The target, a putative ATP-dependent zinc protease domain-containing protein from Neptuniibacter (possibly a single domain of it): MGKERIATGWQEWALLPELGLPPLQTKIDSGRQTSTLHAFMTEEFERDEQVYVRFCIHPKQNDHSDAIMCEAPILGKYEGTNKHGDPDNDYLIRTTIQMGQQQWPVELVITNMDDMTFRLLLGHSAIDGRLIVDPAATFLLGGPDDIIDNSPQKAEK

The starting design, a 68-residue minibinder: MEELLEAVTVRFGPETLEMMLRIMRRLGIDPSEFEIEGGRIRVTFAELKRLFRELREQEAEEEEERKQ

Predicted starting complex, target first:
């Protein structure tokens, strides 16, 4: 039996269970190649001879009072600078995403962008063969409690 | 981050929290501020930036010792 693609709206709830984040409102952006996760502070470090990125995510849209620190090993780094000329690198990670009742691996670029409405944007590479997007709909896969109840690791609220 | 004195409540994983507690004790910072919500700490952005740097430095020192 072949894997059927999931019908979604242009935004859905998604979970990144390996990062310990609660469900995130997620924009599905088939016009972009890569997926991004928008953080507000990043720091590269080494542990056990592997390079990691440490970063903070505001889990709720339009609410900067709470944050969650995450760590992940990196696959690569994209060097850059911010508008003030300070180093401001992006980092590529591989992690698991859950949407609805399905989980699969994705690559995410961790980037420092505090003012974005969505923390998680899924690009073409995460969508292909998995999602069919209805641009007139939202949240076809249910609410944040539904995705938590379907997760084997049950994210903490 | 426009205002370094603004505060945020940050949740840390347990291993990072243990390292932060060691760093805070070394720096003379009272760690009782950690006990409210299981790994959640209210910090200013300036404090958070400093803590990230201290964590990186501590991890680099431990990694260098393991290579010897």

The site lay mostly on the target's strands. The binder's first strand paired with the target's S65 to M69, forming backbone hydrogen bonds through binder T9 and R11. The binder's second helix covered a nonpolar patch around target F40, M41, C56 and M69, then ran toward the charged stretch from E43 to E49. Every structure and outcome here is a computed prediction, plausible but untested by experiment.

## Round 1: positions 48 and 63

With L48->A and E63->W, the binder was predicted to bind far more weakly, and the starting design was kept. Binder L48 had rested against target M41, while E63 had hydrogen-bonded to the backbone of target D48 and E49. Alanine offers less nonpolar surface, and tryptophan may suit that acidic loop poorly, but no reliable complex emerged to show which mattered.

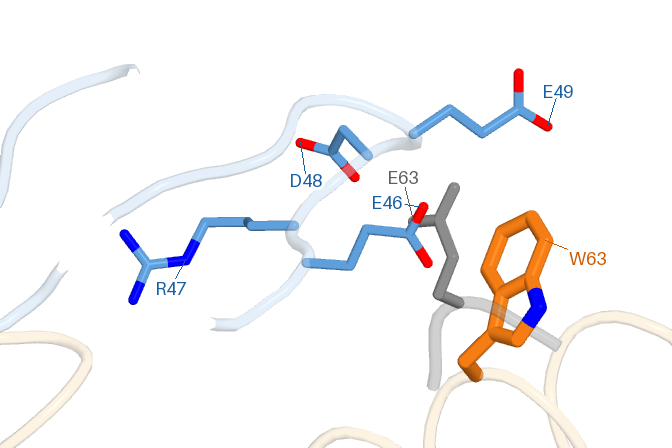
E63->W near target E46 to E49, with the old side chain gray, the new one orange and target residues blue. In every panel, a dashed line is a polar contact in that particular model; only those that persist from model to model count as bonds in the text.

## Round 2: positions 51 and 56

L51->F and R56->K gave a predicted gain and became the working design. Binder K56 kept arginine's salt bridge to target E43 and hydrogen bond to the E44 backbone, and also lay against target E44 and F45. Position 51 had no lasting target contact either way, though it could have acted through the binder's fold.

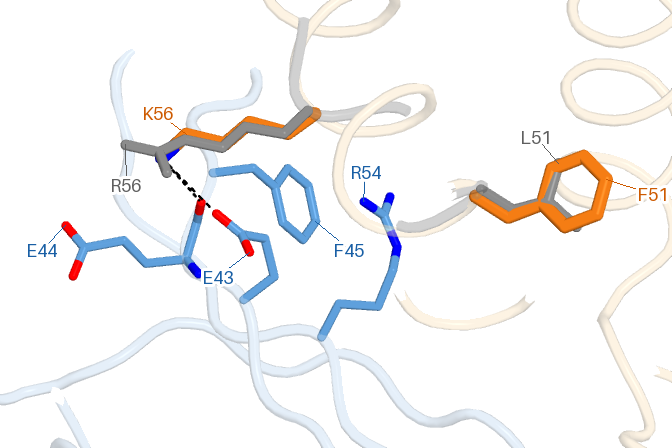
R56->K and L51->F, with target E43, E44, F45 and R54.

## Round 3: positions 9 and 11

T9->V with R11->H made a poorer predicted binder and was dropped. Strand pairing survived, as it uses backbone atoms. However, H11 lost arginine's hydrogen bond to the target G20 backbone and its salt bridge to target E156, perhaps because histidine is shorter and mostly uncharged. Binder K56 also lost contacts.

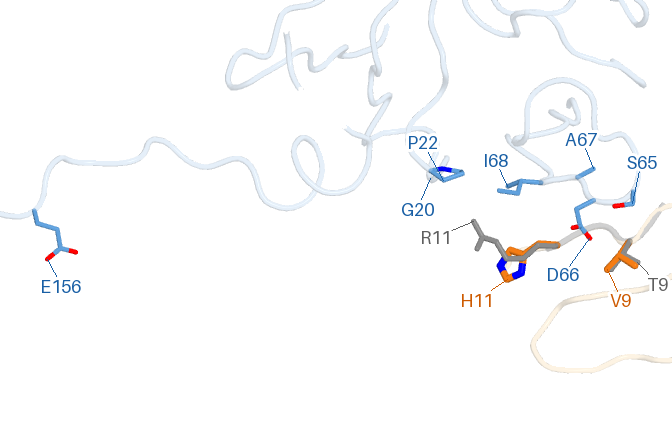
R11->H and T9->V, with target G20, S65 to I68 and E156.

## Round 4: positions 8 and 20

V8->F and M20->L left predicted binding about the same, so neither was kept. The larger ring traded valine's contact with target D66 for F40, S65 and A67, suggesting room for a bigger nonpolar group. Binder position 20 stayed out of the interface.

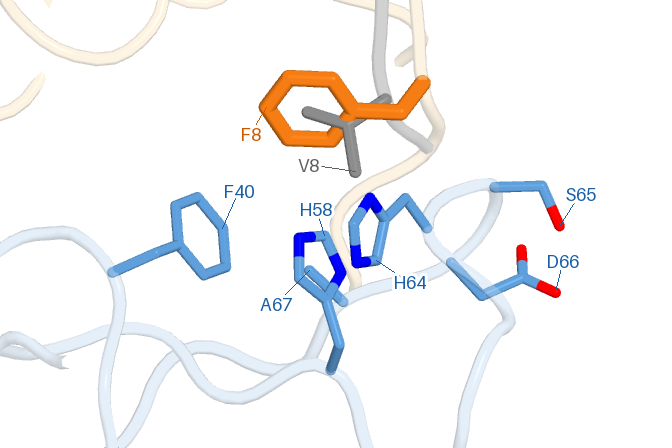
V8->F beside target F40 and S65 to A67.

## Round 5: positions 45 and 59

F45->Y and E59->T made little predicted difference and were set aside. Binder Y45 still met target F40 and exchanged contact with M41 for a hydrogen bond to H58. The short T59 gave up salt bridges to target R47 and R54, so these were either dispensable or compensated for.

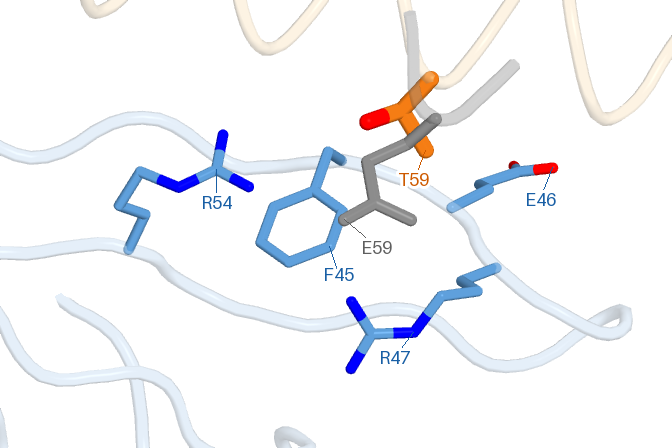
E59->T near target F45, E46, R47 and R54.

## Round 6: positions 45 and 56

After F45->K and K56->R, predicted binding was essentially unchanged, and the working design stood. Binder K45 still touched target F40 and formed a salt bridge with D114, which may have made up for the missing ring. R56 held the bridge to target E43 but lost contact with E44.

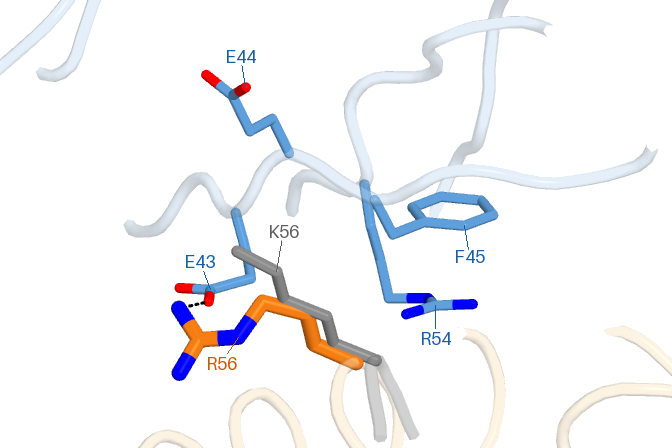
K56->R beside target E43, E44, F45 and R54.

## Round 7: positions 48 and 59

L48->F and E59->V brought a large predicted loss and were discarded. The binder could not be placed with confidence. Valine cannot form glutamate's bridges to target R47 and R54, but their loss had been tolerated in round 5. That cast suspicion on the bulky ring replacing leucine against target M41.

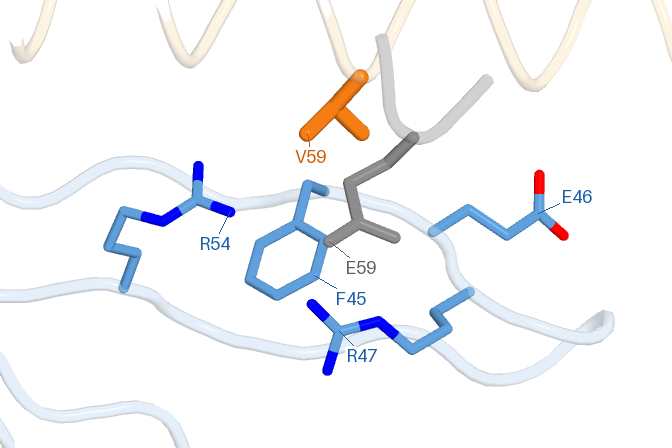
E59->V near target F45, E46, R47 and R54.

## Round 8: positions 11 and 48

R11->V and L48->E were predicted to impair binding severely and were not retained. No dependable pose remained. Valine lacks the side chain that had linked binder R11 to target G20 and E156, while glutamate would bring a charge against nonpolar target M41. Either could have been costly.

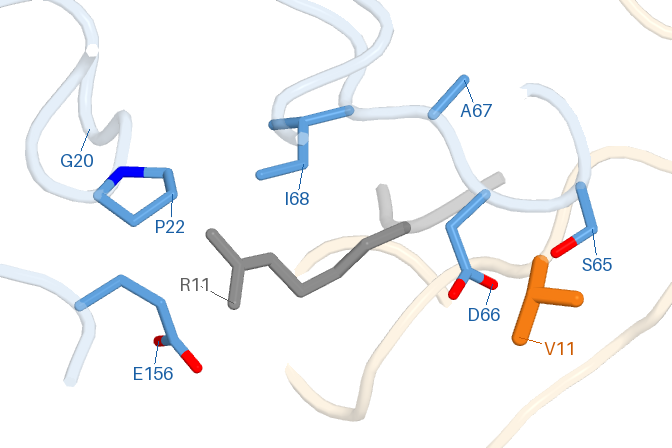
R11->V laid onto the earlier pose, with target G20, I68 and E156.

## Round 9: positions 48 and 56

L48->Q with K56->E produced a much poorer predicted binder, which was rejected. Its placement was again uncertain. Glutamine would put a polar amide against target M41, and glutamate at binder position 56 would probably repel target E43, which lysine had attracted.

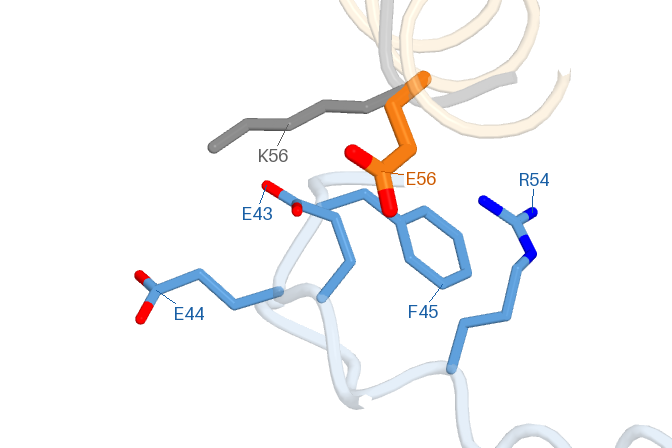
K56->E laid onto the earlier pose, beside target E43, E44 and F45.

## Round 10: positions 52 and 59

The variant with F52->M and E59->T was predicted to bind more tightly and became the working design. Binder M52 kept contact with target M41, C56 and M69 and reached T42; a flexible side chain may fit this patch better than a rigid ring. T59 lay against target F45 without the old salt bridges, and binder E2 and F45 gained contacts with target H58. Round 5 hinted that methionine was the more useful change, but it was never tested alone.

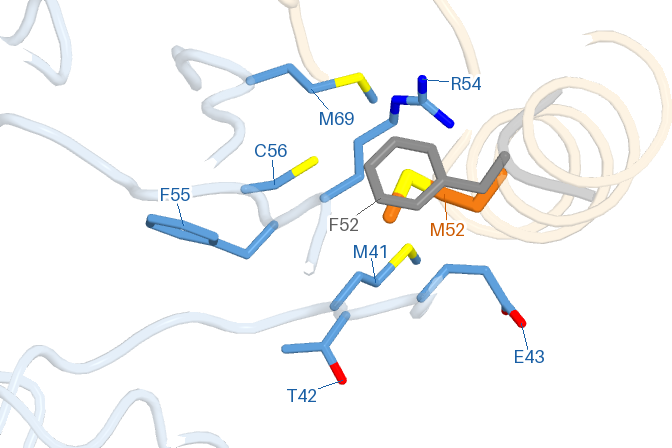
F52->M among target M41, T42, E43, R54, C56 and M69.

## Round 11: positions 45 and 53

F45->Y and R53->V yielded neither a predicted gain nor a loss and were not adopted. Tyrosine preserved the ring's contacts and added hydrogen bonds to target H58 and the H64 backbone, which may only have replaced bonds to water. Binder V53 merely grazed target E43.

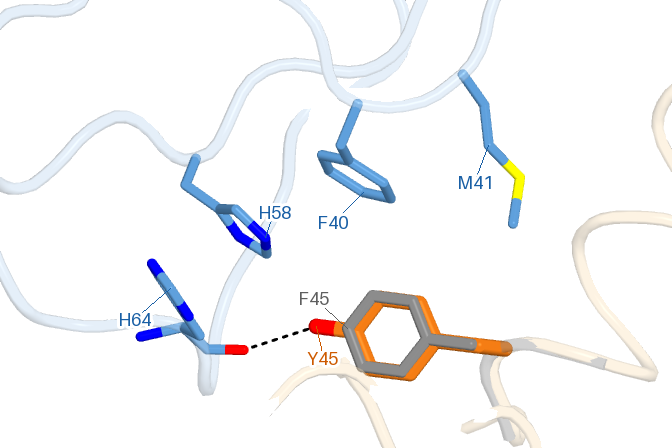
F45->Y with target F40, M41, H58 and H64.

## Round 12: positions 45 and 63

F45->L and E63->L were predicted to impair binding, so the working design stayed. Binder L45 touched target M41 but no longer reached F40 or H58. L63 lost glutamate's contact with target R47 and its hydrogen bond to the D48 backbone. Evidently, relieving the repulsion from D48 did not outweigh these losses.

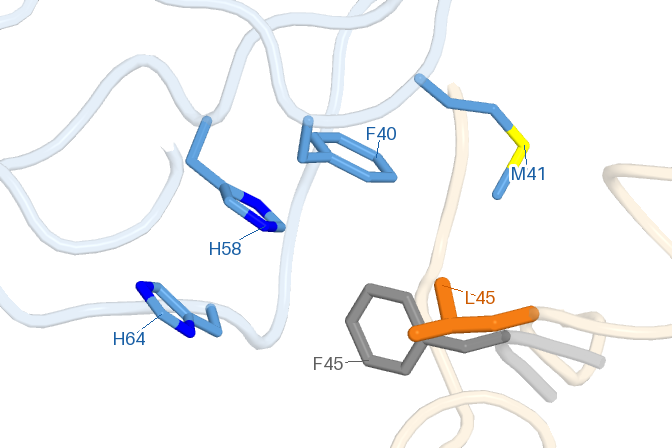
F45->L with target F40, M41, H58 and H64.

## Round 13: positions 12 and 64

F12->L together with E64->A gave a better predicted binder, and both were carried forward. Binder L12 leaned on target M69 as phenylalanine had, and V10 now reached M69 too, perhaps because the smaller neighbor let the strand settle. Position 64 had no stable target contact, though alanine may favor the helix.

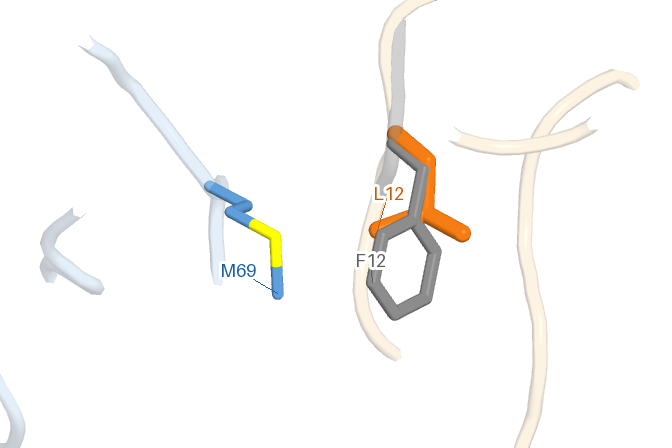
F12->L beside target M69.

## Round 14: positions 8 and 55

A large predicted loss followed V8->S and L55->T, and both were abandoned. Binder S8 hydrogen-bonded to the target H64 backbone in place of valine's contacts with D66 and A67. T55 left target M69 and only brushed R54. Binder V10, F45 and M52 also lost contacts, suggesting that the smaller, polar side chains loosened the whole interface.

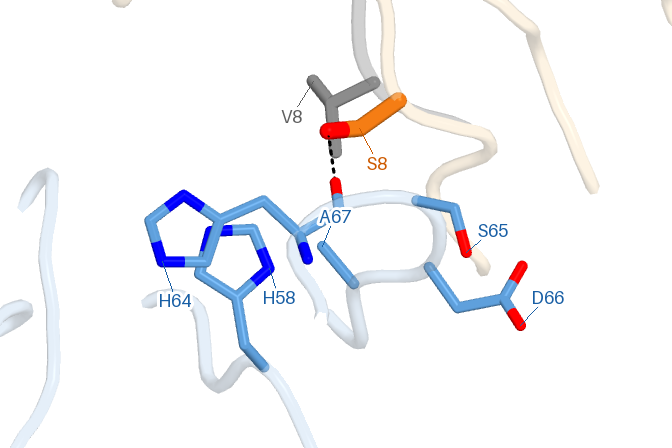
V8->S near target H58 and H64 to A67.

## Round 15: positions 8 and 10

With V8->S and V10->Q, the binder was predicted to bind much more weakly, and the working design was kept. The pose shifted: binder S8 took over the backbone pairing with target A67 and M69, T9 lost its pairing, and Q10 made no lasting contact. The two valines had probably helped hold the strand in register.

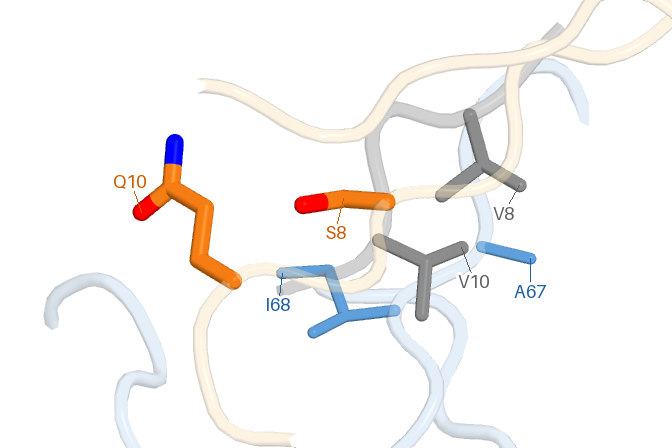
V8->S and V10->Q near target A67 and I68, with the old binder laid onto the new pose.

## Round 16: positions 12 and 63

L12->R and E63->Q made a far poorer predicted binder and were dropped. No trustworthy complex was obtained. Glutamine could in principle keep the hydrogen bond to the target D48 backbone, so the likelier cause was a charged arginine replacing leucine against target M69.

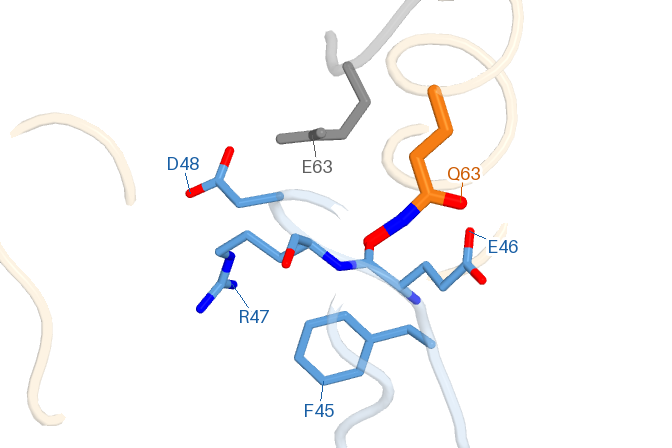
E63->Q near target F45 to D48.

## Round 17: positions 25 and 45

Predicted binding held steady with R25->A and F45->Y, and neither was taken up. Binder position 25 lay outside the interface. Tyrosine again met target F40 and hydrogen-bonded to H58 and the H64 backbone, with no evident benefit.

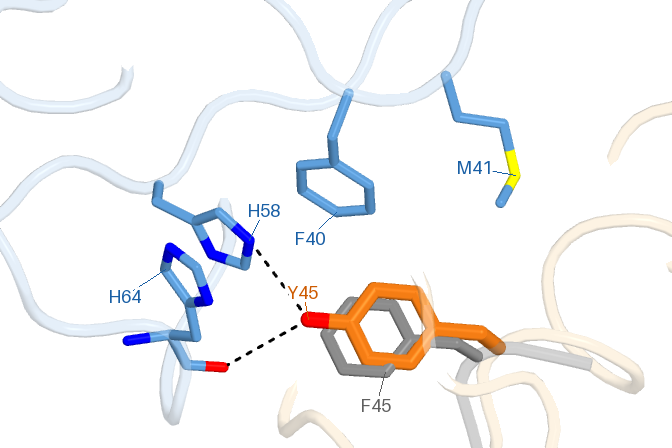
F45->Y beside target F40, M41, H58 and H64.

## Round 18: positions 12 and 48

L12->W and L48->F were predicted to impair binding greatly and were rejected. The binder had no well-defined pose. Its L12 had touched target M69, and L48 had nestled among target F40, M41 and C56, so larger rings may have crowded either spot.

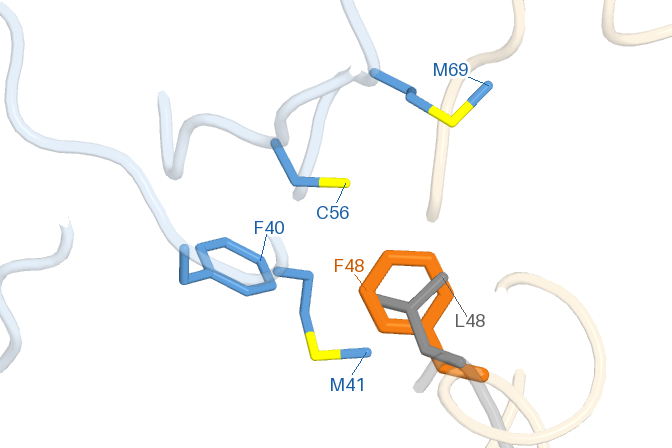
L48->F among target F40, M41, C56 and M69.

## What the target wants

The best design came from round 13 and carried F12->L, L51->F, F52->M, R56->K, E59->T and E64->A. It had a confidently modelled interface and was predicted to bind far more tightly than the starting design.

Its sequence: MEELLEAVTVRLGPETLEMMLRIMRRLGIDPSEFEIEGGRIRVTFAELKRFMRELKEQTAEEEAERKQ

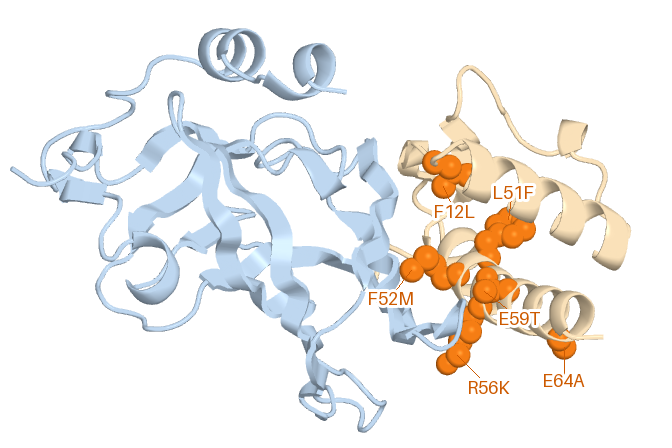
The final complex, with the target pale blue, the binder pale orange and side chains that differ from the start as orange spheres.

The predictions favored a binder strand paired with target S65 to M69, with nonpolar residues at binder positions 8 and 10, arginine at 11 and leucine at 12. On the helix, they favored binder L48, M52 and L55 over the patch around target M41, C56 and M69. Binder position 56 suited a positive charge facing target E43. Position 45 accepted phenylalanine, tyrosine or lysine, all of which reached target F40, while position 59 did not need its salt bridges.

Changes came in pairs, so single-residue lessons remain inferences. The clearest warning concerned binder L48: every variant that replaced it, whether with a smaller, bulkier, polar or charged residue, lost a reliable pose. The predictions also argued against polar residues at binder positions 8, 10 and 55, arginine or tryptophan at 12, an acid at 56 and nonpolar replacements for E63.